The target is a PhzF family phenazine biosynthesis protein from Pseudomonas aeruginosa.

Target sequence: MSRRYWQLDVFAERPLTGNGLAVFDDASALDDAAMQAWTRELRQFESIFLLPGDDPRAFRARIFTLEEELPFAGHPLLGAAALLHHLRGGDNEQHWTLHLASKSVALRSVRAGSGFYAEMDQGRAEFGATPDAGTCRWFAEAFSLSANDLSGHPPRVVSTGLPYLLLPVTAEALGRARQVNDLQEALDKLGAAFVYLLDVDGREGRTWDNLGLVEDEATASLSHIHI

Starting minibinder sequence: RIRVRITIEVDDDGVRIDVEPEEIDDEDDDIVVLPNVVVLYEDSRGRLIVQELLLIFAKNDDGEWENVAIIVEGKWELRERR

Computed backbone of the complex, before any changes:
């Protein structure tokens, strides 16, 4: 008898690179060795195993990589919450508690038209480094822009699991931007993984991989804002 | 505290994700970032899609918060296996 699980197959590589994920929505029949063995057999970067209890909105959760169990990983938990809401239906807004070995995580999922969204009760990202004027100019020039193309909003590194340099530019500059330098060393020095050019007033953005070979059109197309 | 409302519309041309802030309690910043948001929807070809989002908000000229960017940090097709 096959075991039911849910596999998330990655659509794209960098900069939209995500890791593959398997979700076992009821792993109560599996021991630790089986969970690790399933993760290796599925060849997914991560697997999350949900263990139901008496409360239908609370689960024990175990997260494994190919090599070991992790104490915590953000997107597996969020993917699980959205999936659970999709599978179970019910109220428009659901609240979940996932118990990991070291802590419990509260999650919220909501029906959103024909789909669902989920969020963790972690609050906002903290800001990291604030690049100096010379660094900001270097990045502007790396996109065939100048310091005059930077808008009035301060550039900032956003400290997340994958830190971004937010580089606000004018609307006209966003349209002209073309990456002409390898960003990797400059980003490493700043403690950022990517740069995101942002037209705050026009509510659009563009990003590329750090070598400038692929523009991420999915991110740019989804930056549409309603007023 | 940050609270949002997301609407997902799917048609033959693609997917549209609209983000509206319901509550952002911040008086010190002009930009706020909400990480770790996941959406799940069925696309026009019947595939279940999961995306991880990072949401960026800024104040408009009236001092109201608006979503100014959605960064897609990951995108997956979700498949049931047995």
């Amino acid at each position: 008898m096959s075991r039911r699980y849910w596999q998330l197959d990655v659509f794209a590589e960098r900069p939209l690179t995500g890791n593959g994920l398997a979700v076992f929505d009821d792993a109560s029949a599996l021991d630790d060795a089986a969970m690790q063995a399933w993760t290796r057999e599925l060849r997914q970067f991560e697997s999350i195993f949900l263990l139901p209890g008496d409360d239908p909105r609370a689960f024990r959760a175990r997260i494994f990589t190919l090599e070991e169990e992790l104490p915590f990983a953000g997107h597996p938990l969020l993917g699980a919450a959205a999936l659970l809401h999709h599978l179970r239906g019910g109220d428009n807004e659901q609240h979940w508690t996932l118990h990991l070995a070291s802590k419990s995580v509260a999650l919220r999922s909501v029906r959103a038209g024909s789909g669902f969204y989920a969020e963790m009760d972690q609050g906002r990202a903290e800001f990291g480094a604030t690049p100096d004027a010379g660094t900001c100019r270097w990045f502007a020039e790396a996109f065939s822009l100048s310091a005059n193309d930077l808008s009035g909003h301060p550039p900032r590194v956003v400290s997340t699991g994958l830190p971004y340099l937010l580089l606000p530019v004018t609307a006209e500059a966003l349209g002209r931007a073309r990456q002409v330098n390898d960003l990797q060393e400059a980003l490493d020095k700043l403690g950022a993984a990517f740069v995101y050019l942002l037209d705050v007033d026009g509510r659009e953005g563009r990003t590329w991989d750090n070598l400038g070979l692929v523009e991420d059109e999915a991110t740019a197309s989804l930056s549409h804002i309603h007023i | 505290r940050i609270r949002v409302r997301i609407t997902i519309e799917v048609d033959d041309d693609g997917v549209r994700i609209d983000v509206e802030p319901e509550e952002i309690d911040d008086e010190d910043d002009d930009i706020v970032v909400l990480p770790n948001v996941v959406v799940l929807y069925e696309d026009s070809r019947g595939r279940l899609i999961v995306q991880e989002l990072l949401l960026i908000f800024a104040k408009n000229d009236d001092g109201e918060w608006e979503n100014v960017a959605i960064i897609v940090e990951g995108k997956w097709e979700l498949r049931e296996r047995r």

None of these binders has been made or assayed; the structures and the effects on binding are all computed predictions.

## Variant 1: positions 8 and 79

The binder takes p.Ile8Thr + p.Arg79Tyr and is predicted to bind far worse than the starting design, which remains the parent sequence. In the parent, Ile8 on strand 1 pairs its backbone with target Ala112 and rests against Ala112 and Gly115. Binder Arg79, on strand 6, pairs with target Gln7 and forms a salt bridge to Asp9.

The variant cannot be placed reliably on the target, so there are no new contacts to read. Threonine offers less hydrophobic surface, and tyrosine cannot make the salt bridge; either loss, or both, could be responsible.

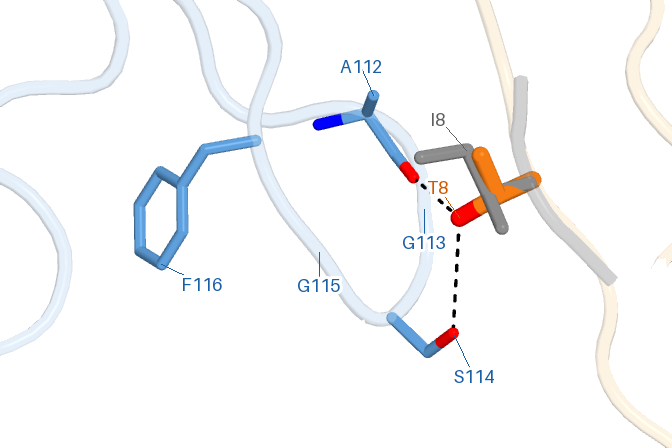
The p.Ile8Thr substitution, with the old side chain in gray, the new one in orange and target residues Ala112 through Phe116 in blue. Each close-up shows one of several predicted models, with close polar atoms joined by dashes; the text follows the consensus of the predictions, so the two can differ.

## Variant 2: position 5

With p.Arg5Phe on strand 1, the modelled interface is essentially unchanged, and the substitution is not kept. Arginine and phenylalanine both only graze target Tyr117, probably too lightly for charge or aromaticity to matter. A new contact between binder Pro35 and target Thr160 brings no evident benefit.

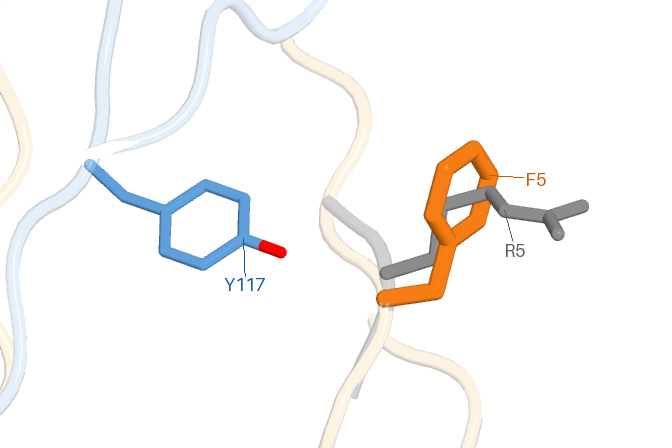
The p.Arg5Phe substitution beside target Tyr117.

## Variant 3: position 75

The charge reversal p.Lys75Glu on strand 6 ranks higher and becomes the parent sequence. Lysine lies against target Phe11 and shares a backbone hydrogen bond with it. Glutamate keeps the packing, loses that bond and forms a salt bridge to target Arg14.

An acid near that arginine plausibly helps in this particular sequence, though the bridge need not be the cause. The model also shifts elsewhere: binder Asp29 reaches target Phe127, while binder Ile31 leaves target His153.

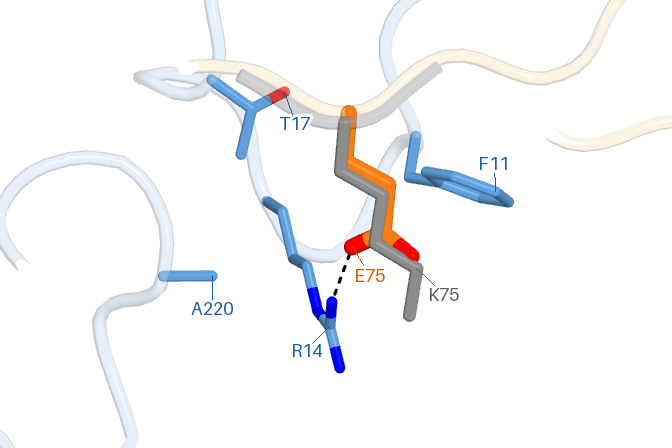
The p.Lys75Glu substitution with target Phe11, Arg14 and Thr17.

## Variant 4: positions 38 and 81

Together, p.Val38Tyr + p.Arg81Ala are predicted to destabilize the complex and are dropped. On strand 4, Tyr38 retains valine's backbone pairing with target Ala118 and its contact with Leu78, and also reaches His75. On strand 6, Ala81 still pairs with and touches target Tyr5, but arginine's salt bridge to Asp9 is gone.

Since the backbone bonds survive, the side chains are the likely cause. The lost charge pair is one candidate and crowding by the tyrosine another, and this variant cannot separate them.

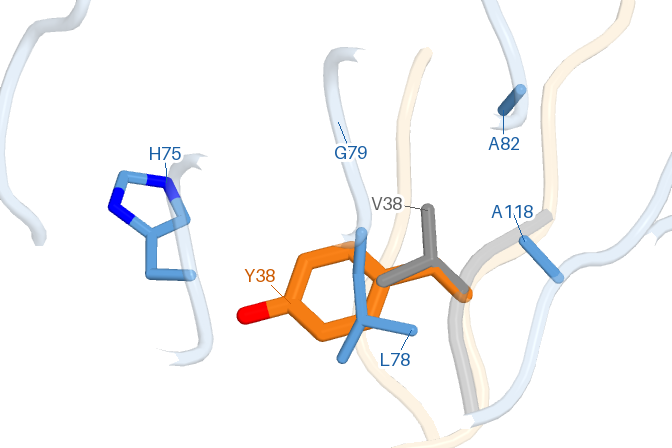
The p.Val38Tyr substitution among target His75, Leu78, Ala82 and Ala118.

## Variant 5: positions 49 and 56

The pair p.Ile49Phe + p.Ile56Leu, both on strand 5, ranks level with the parent sequence, which stays. Residue 49 still meets target Phe11 and residue 56 still meets target Leu166, suggesting that these hydrophobic patches accept more than one shape. Added hydrogen bonds, from binder Asp30 to target His153 and from binder Glu75 to the backbone of target Phe11, yield no net gain.

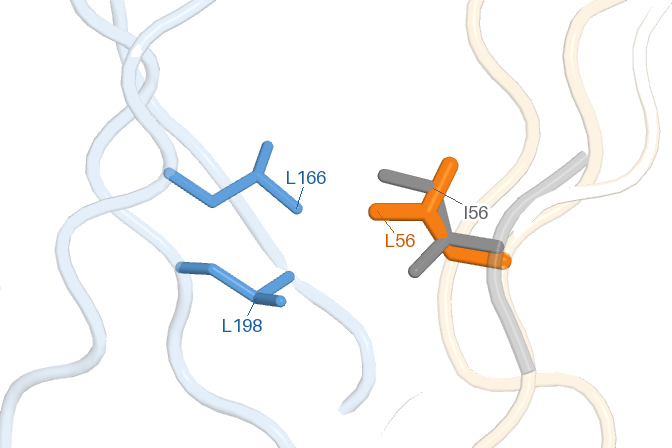
The p.Ile56Leu substitution next to target Leu166 and Leu198.

## Variant 6: position 40

Predicted binding holds steady with p.Leu40Asn on strand 4, so leucine is retained. Asparagine gives up leucine's contacts with Ala82 and His86 on a target helix and settles against target Phe116, whose backbone both residues bond to. Meanwhile binder Val38 picks up target Ala82, and binder Asn36 pairs with target Met120. These adjustments may offset the loss of hydrophobic surface.

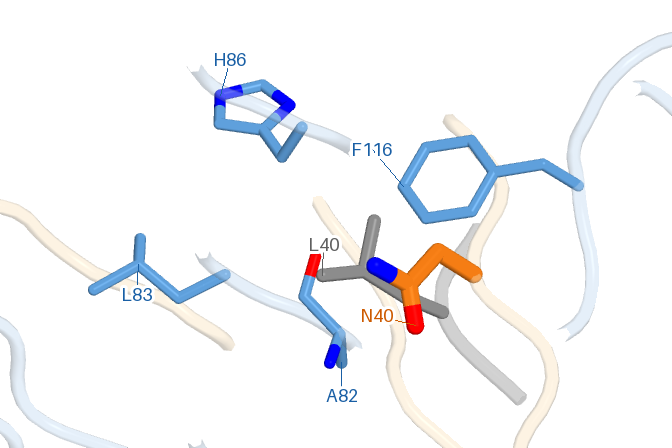
The p.Leu40Asn substitution with target Ala82, His86 and Phe116.

## Variant 7: position 34

With p.Leu34Lys on strand 3, the modelled interface improves, and lysine is carried forward. Leucine only brushes target Glu119 and Gly123, whereas lysine lies along Glu119 and forms a salt bridge with it. The likely explanation is that an underused hydrophobic residue gives way to one that complements the neighboring acid.

Binder Arg3 also meets target Arg108, and binder Asn36 pairs with target Met120, although that pairing appears in variant 6 without a net benefit.

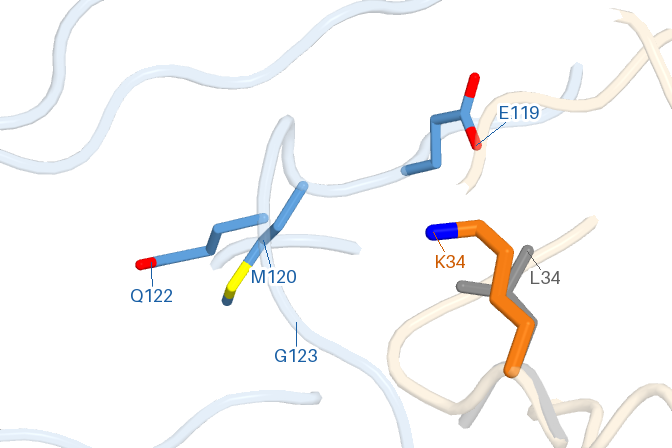
The p.Leu34Lys substitution near target Glu119, Met120, Gln122 and Gly123.

## Variant 8: positions 26 and 77

The combination p.Asp26Ile + p.Glu77Phe is about equal to the parent sequence by the score and is set aside. In a binder loop, Ile26 replaces a salt bridge to target Arg124 with simple packing, but binder Asp28 takes over the bridge, so the loop's acids seem able to cover for one another. On strand 6, Phe77 preserves the backbone bond to target Asp9 and the contact with Phe11, and now leans on Asp9 too. Binder Asp29 loses touch with target Phe127.

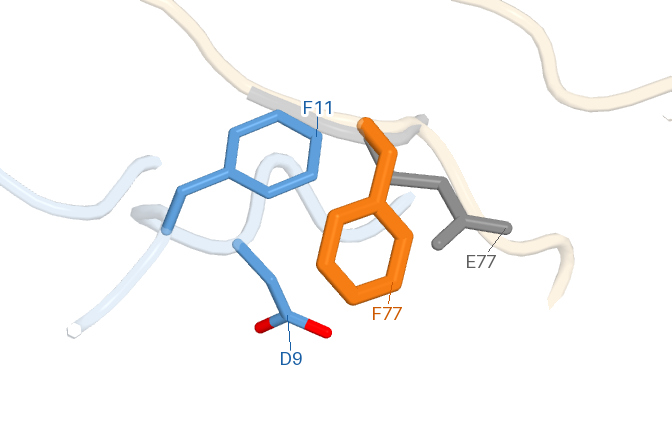
The p.Glu77Phe substitution beside target Asp9 and Phe11.

## Variant 9: position 80

Introducing p.Glu80Tyr on strand 6 hardly moves the ranking, and the parent sequence stands. Tyrosine sits against target Arg4 and Trp6 just as glutamate does. An aromatic ring can stack well on either, but here it finds no new partner.

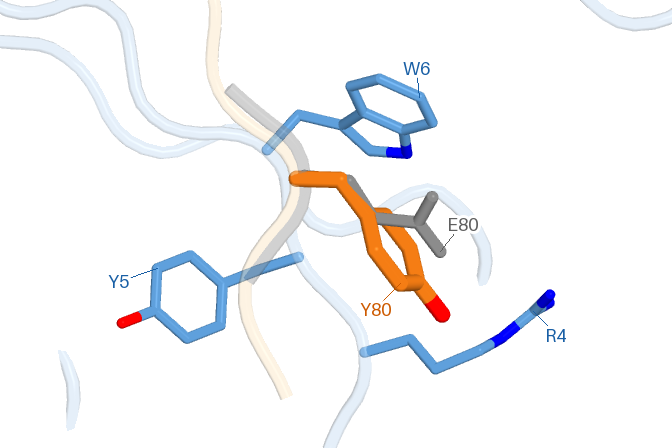
The p.Glu80Tyr substitution with target Arg4, Tyr5 and Trp6.

## Variant 10: position 70

The isomer swap p.Ile70Leu on strand 6 is predicted to bind about as well as the parent sequence and is not adopted. Isoleucine contacts target His226, while leucine only skims Leu222. Binder Glu75 regains its backbone bond to target Phe11 and loses its packing against Arg14. Side-chain branching at position 70 appears to matter little.

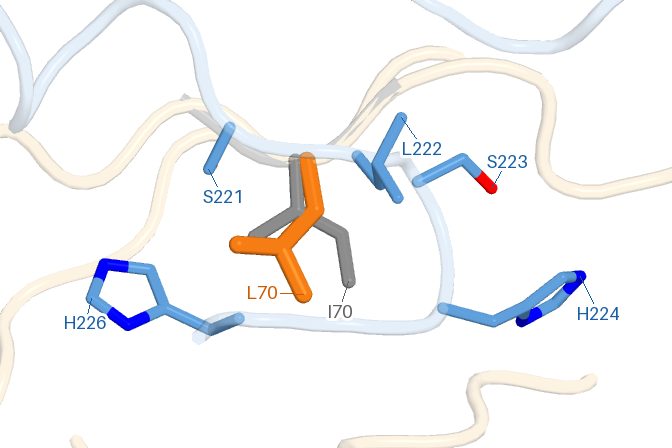
The p.Ile70Leu substitution near target Leu222, His224 and His226.

## Variant 11: positions 40 and 67

The double substitution p.Leu40Met + p.Asn67Phe is predicted to stabilize the complex, and both changes enter the parent sequence. Met40 keeps the backbone bond to target Phe116 and the contact with His86, trading Ala82 for packing against Phe116. On strand 6, Asn67 has a backbone hydrogen bond with target Arg203, which Phe67 merely grazes.

Elsewhere, binder Val38 takes up target Ala82, and binder Asp29 and Val32 engage target Arg124. Binder Arg3, Asp29 and Trp76 let go of target Arg108, Phe127 and His75, respectively. Flexible, nonpolar methionine may fit well between the two target rings, but neither substitution can be credited alone.

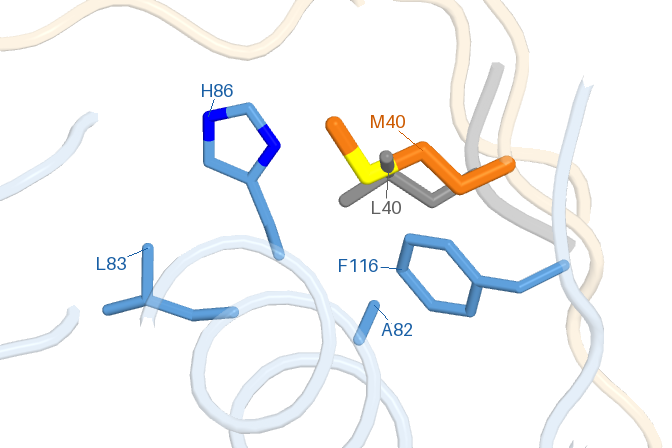
The p.Leu40Met substitution among target Ala82, Leu83, His86 and Phe116.

## Variant 12: positions 36 and 73

With p.Asn36Asp + p.Glu73Ser, the modelled interface neither improves nor deteriorates, and neither change is kept. In the loop before strand 4, Asp36 maintains the pairing and packing with target Met120 and adds a hydrogen bond to Gln122. On strand 6, the shorter Ser73 loses glutamate's hydrogen bond to target Thr160 and only skims Thr17, Leu162 and Tyr164. Gain and loss may cancel, or both may be minor.

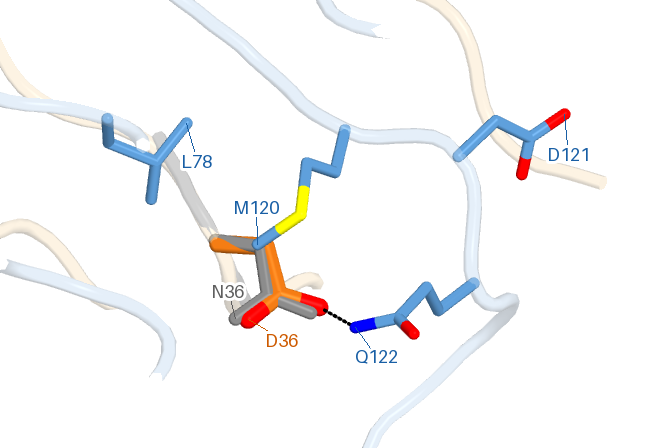
The p.Asn36Asp substitution with target Leu78, Met120 and Gln122.

## Variant 13: positions 16 and 82

Removing two arginines through p.Arg16Ala + p.Arg82Leu leaves predicted binding much the same, so the parent sequence is unchanged. On strand 2, Ala16 loses the contact with target His224 and just reaches Ile225. At the binder's C terminus, Leu82 rests against target Arg4, where arginine has only glancing contacts with Ser2, Arg3 and Tyr5. Neither binder arginine looks essential.

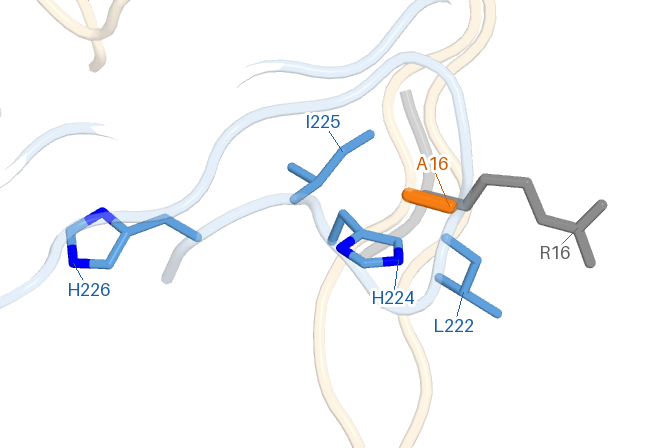
The p.Arg16Ala substitution near target His224 and Ile225.

## Variant 14: positions 51 and 75

The variant p.Gln51Ala + p.Glu75Ile ranks alongside the parent sequence and does not replace it. Position 51, on strand 5, has no persistent target contact with either residue. Ile75 loses the salt bridge to target Arg14 but still lies against Arg14 and Phe11, and recovers the backbone bond to Phe11. In this background the charge pair seems dispensable, perhaps because the backbone bond compensates.

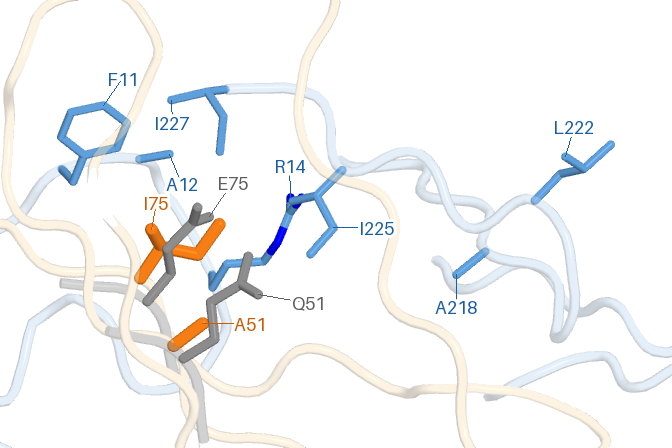
The p.Gln51Ala + p.Glu75Ile substitutions with target residues including Phe11, Arg14, Leu222 and Ile225.

## Variant 15: position 82

At the C terminus, p.Arg82Trp is neutral by the score and is not carried forward. Tryptophan exchanges arginine's faint contacts for packing against target Arg4, as leucine does in variant 13. A terminal residue may be too mobile for that contact to be worth much.

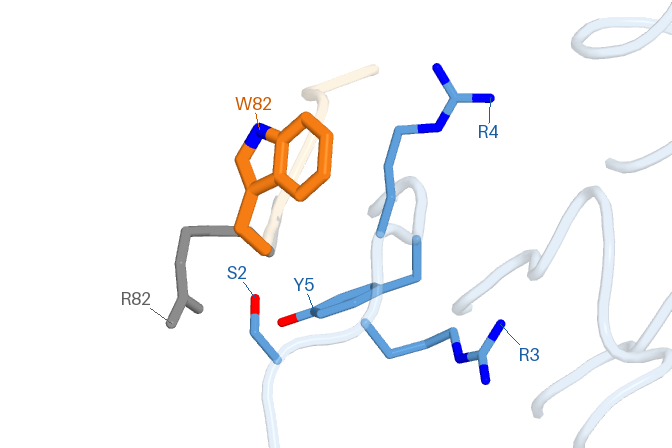
The p.Arg82Trp substitution beside target Ser2 through Tyr5.

## Variant 16: position 75

Restoring the original lysine with p.Glu75Lys makes no clear difference to predicted binding, and glutamate stays. The salt bridge to target Arg14 disappears, the contact with Phe11 persists and the backbone bond to Phe11 returns. Target Arg14 now makes a backbone hydrogen bond with binder Val72.

The opposite substitution ranks higher in variant 3, so one might expect a penalty here. The contacts do not fully explain its absence; glutamate's advantage may depend on the rest of the sequence, which has since changed.

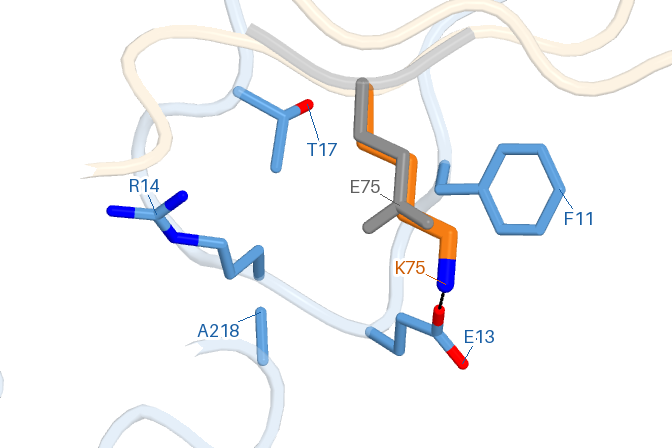
The p.Glu75Lys substitution with target Phe11, Glu13 and Arg14.

## Variant 17: position 80

Repeated on the current parent sequence, p.Glu80Tyr again ranks about even and is left out. This time Glu80 has a salt bridge to target Arg4 to lose, while tyrosine preserves the packing against Arg4 and Trp6. The binder's acidic loop also rearranges its contacts with target Arg124, Phe127 and His153. Both results suggest that position 80 does not need a charge.

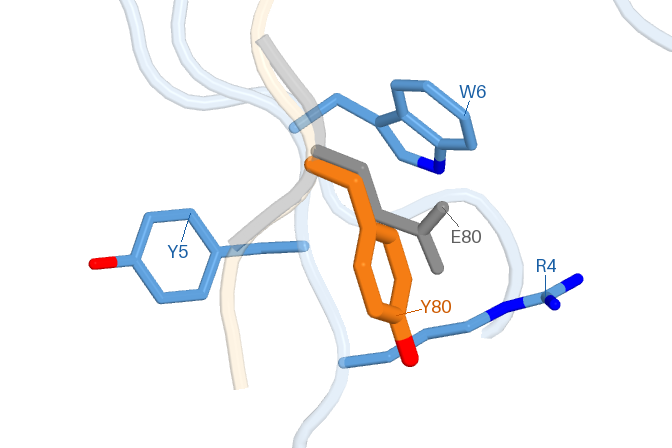
The p.Glu80Tyr substitution alongside target Arg4, Tyr5 and Trp6.

## Variant 18: position 76

The substitution p.Trp76Leu on strand 6 is predicted neither to stabilize nor to destabilize the complex, and tryptophan remains. Leucine still covers target Leu8, Asp9 and Val10 but cannot make tryptophan's hydrogen bond to the backbone of Asn19. A smaller hydrophobic residue may suffice, although new polar contacts, from binder Arg1 to target Asp121 and binder Arg81 to target Gln7, could mask a cost.

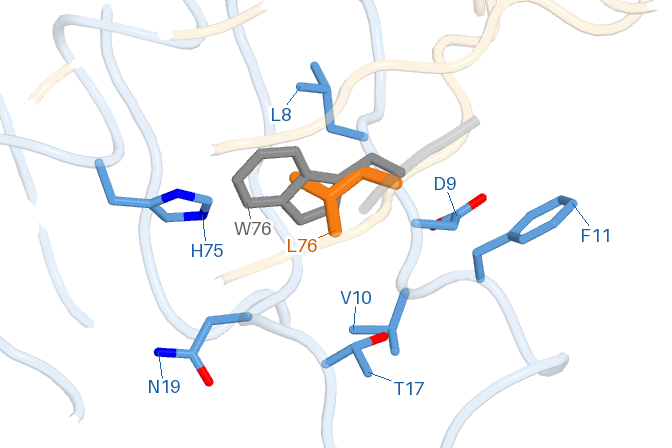
The p.Trp76Leu substitution among target Leu8, Asp9, Val10, Asn19 and His75.

## The final design and what the predictions favor

The best design is variant 11, which carries p.Leu34Lys + p.Leu40Met + p.Asn67Phe + p.Lys75Glu. It is predicted to bind far better than the starting design, and its interface is modelled with confidence.

Final sequence: RIRVRITIEVDDDGVRIDVEPEEIDDEDDDIVVKPNVVVMYEDSRGRLIVQELLLIFAKNDDGEWEFVAIIVEGEWELRERR

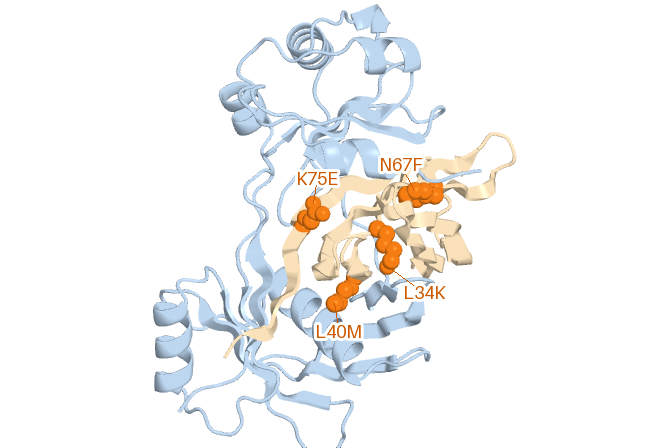
The whole final complex, with the target in pale blue, the binder in pale orange and the side chains that differ from the start as orange spheres.

The predictions favor a binder that pairs its backbone with the target's strands. Binder residues 77, 79 and 81 run along target Asp9, Gln7 and Tyr5, while binder residues 33, 36, 38 and 40 follow target Ala125, Met120, Ala118 and Phe116. Binder Ile8 holds the turn beginning at target Ala112.

On that framework, the clearest side-chain preference is for lysine at binder position 34, opposite target Glu119. Methionine at 40 and phenylalanine at 67 are favored as a pair. Glutamate at 75 suits target Arg14, although lysine does about as well in the final background. Hydrophobic residues at 49, 56 and 76 cover target Phe11, Leu166 and Leu8, with some latitude in shape, and the binder's acidic loop complements target Arg124.

The changes to avoid are a polar residue at 8, a bulky ring at 38, and removal of binder Arg79 or Arg81. These are tested only in pairs, so individual blame is uncertain, but both lower-ranking variants remove an arginine that bridges to target Asp9, which argues for keeping positive charge there. Extra aromatic bulk at binder positions 5, 80 and 82 brings no predicted reward.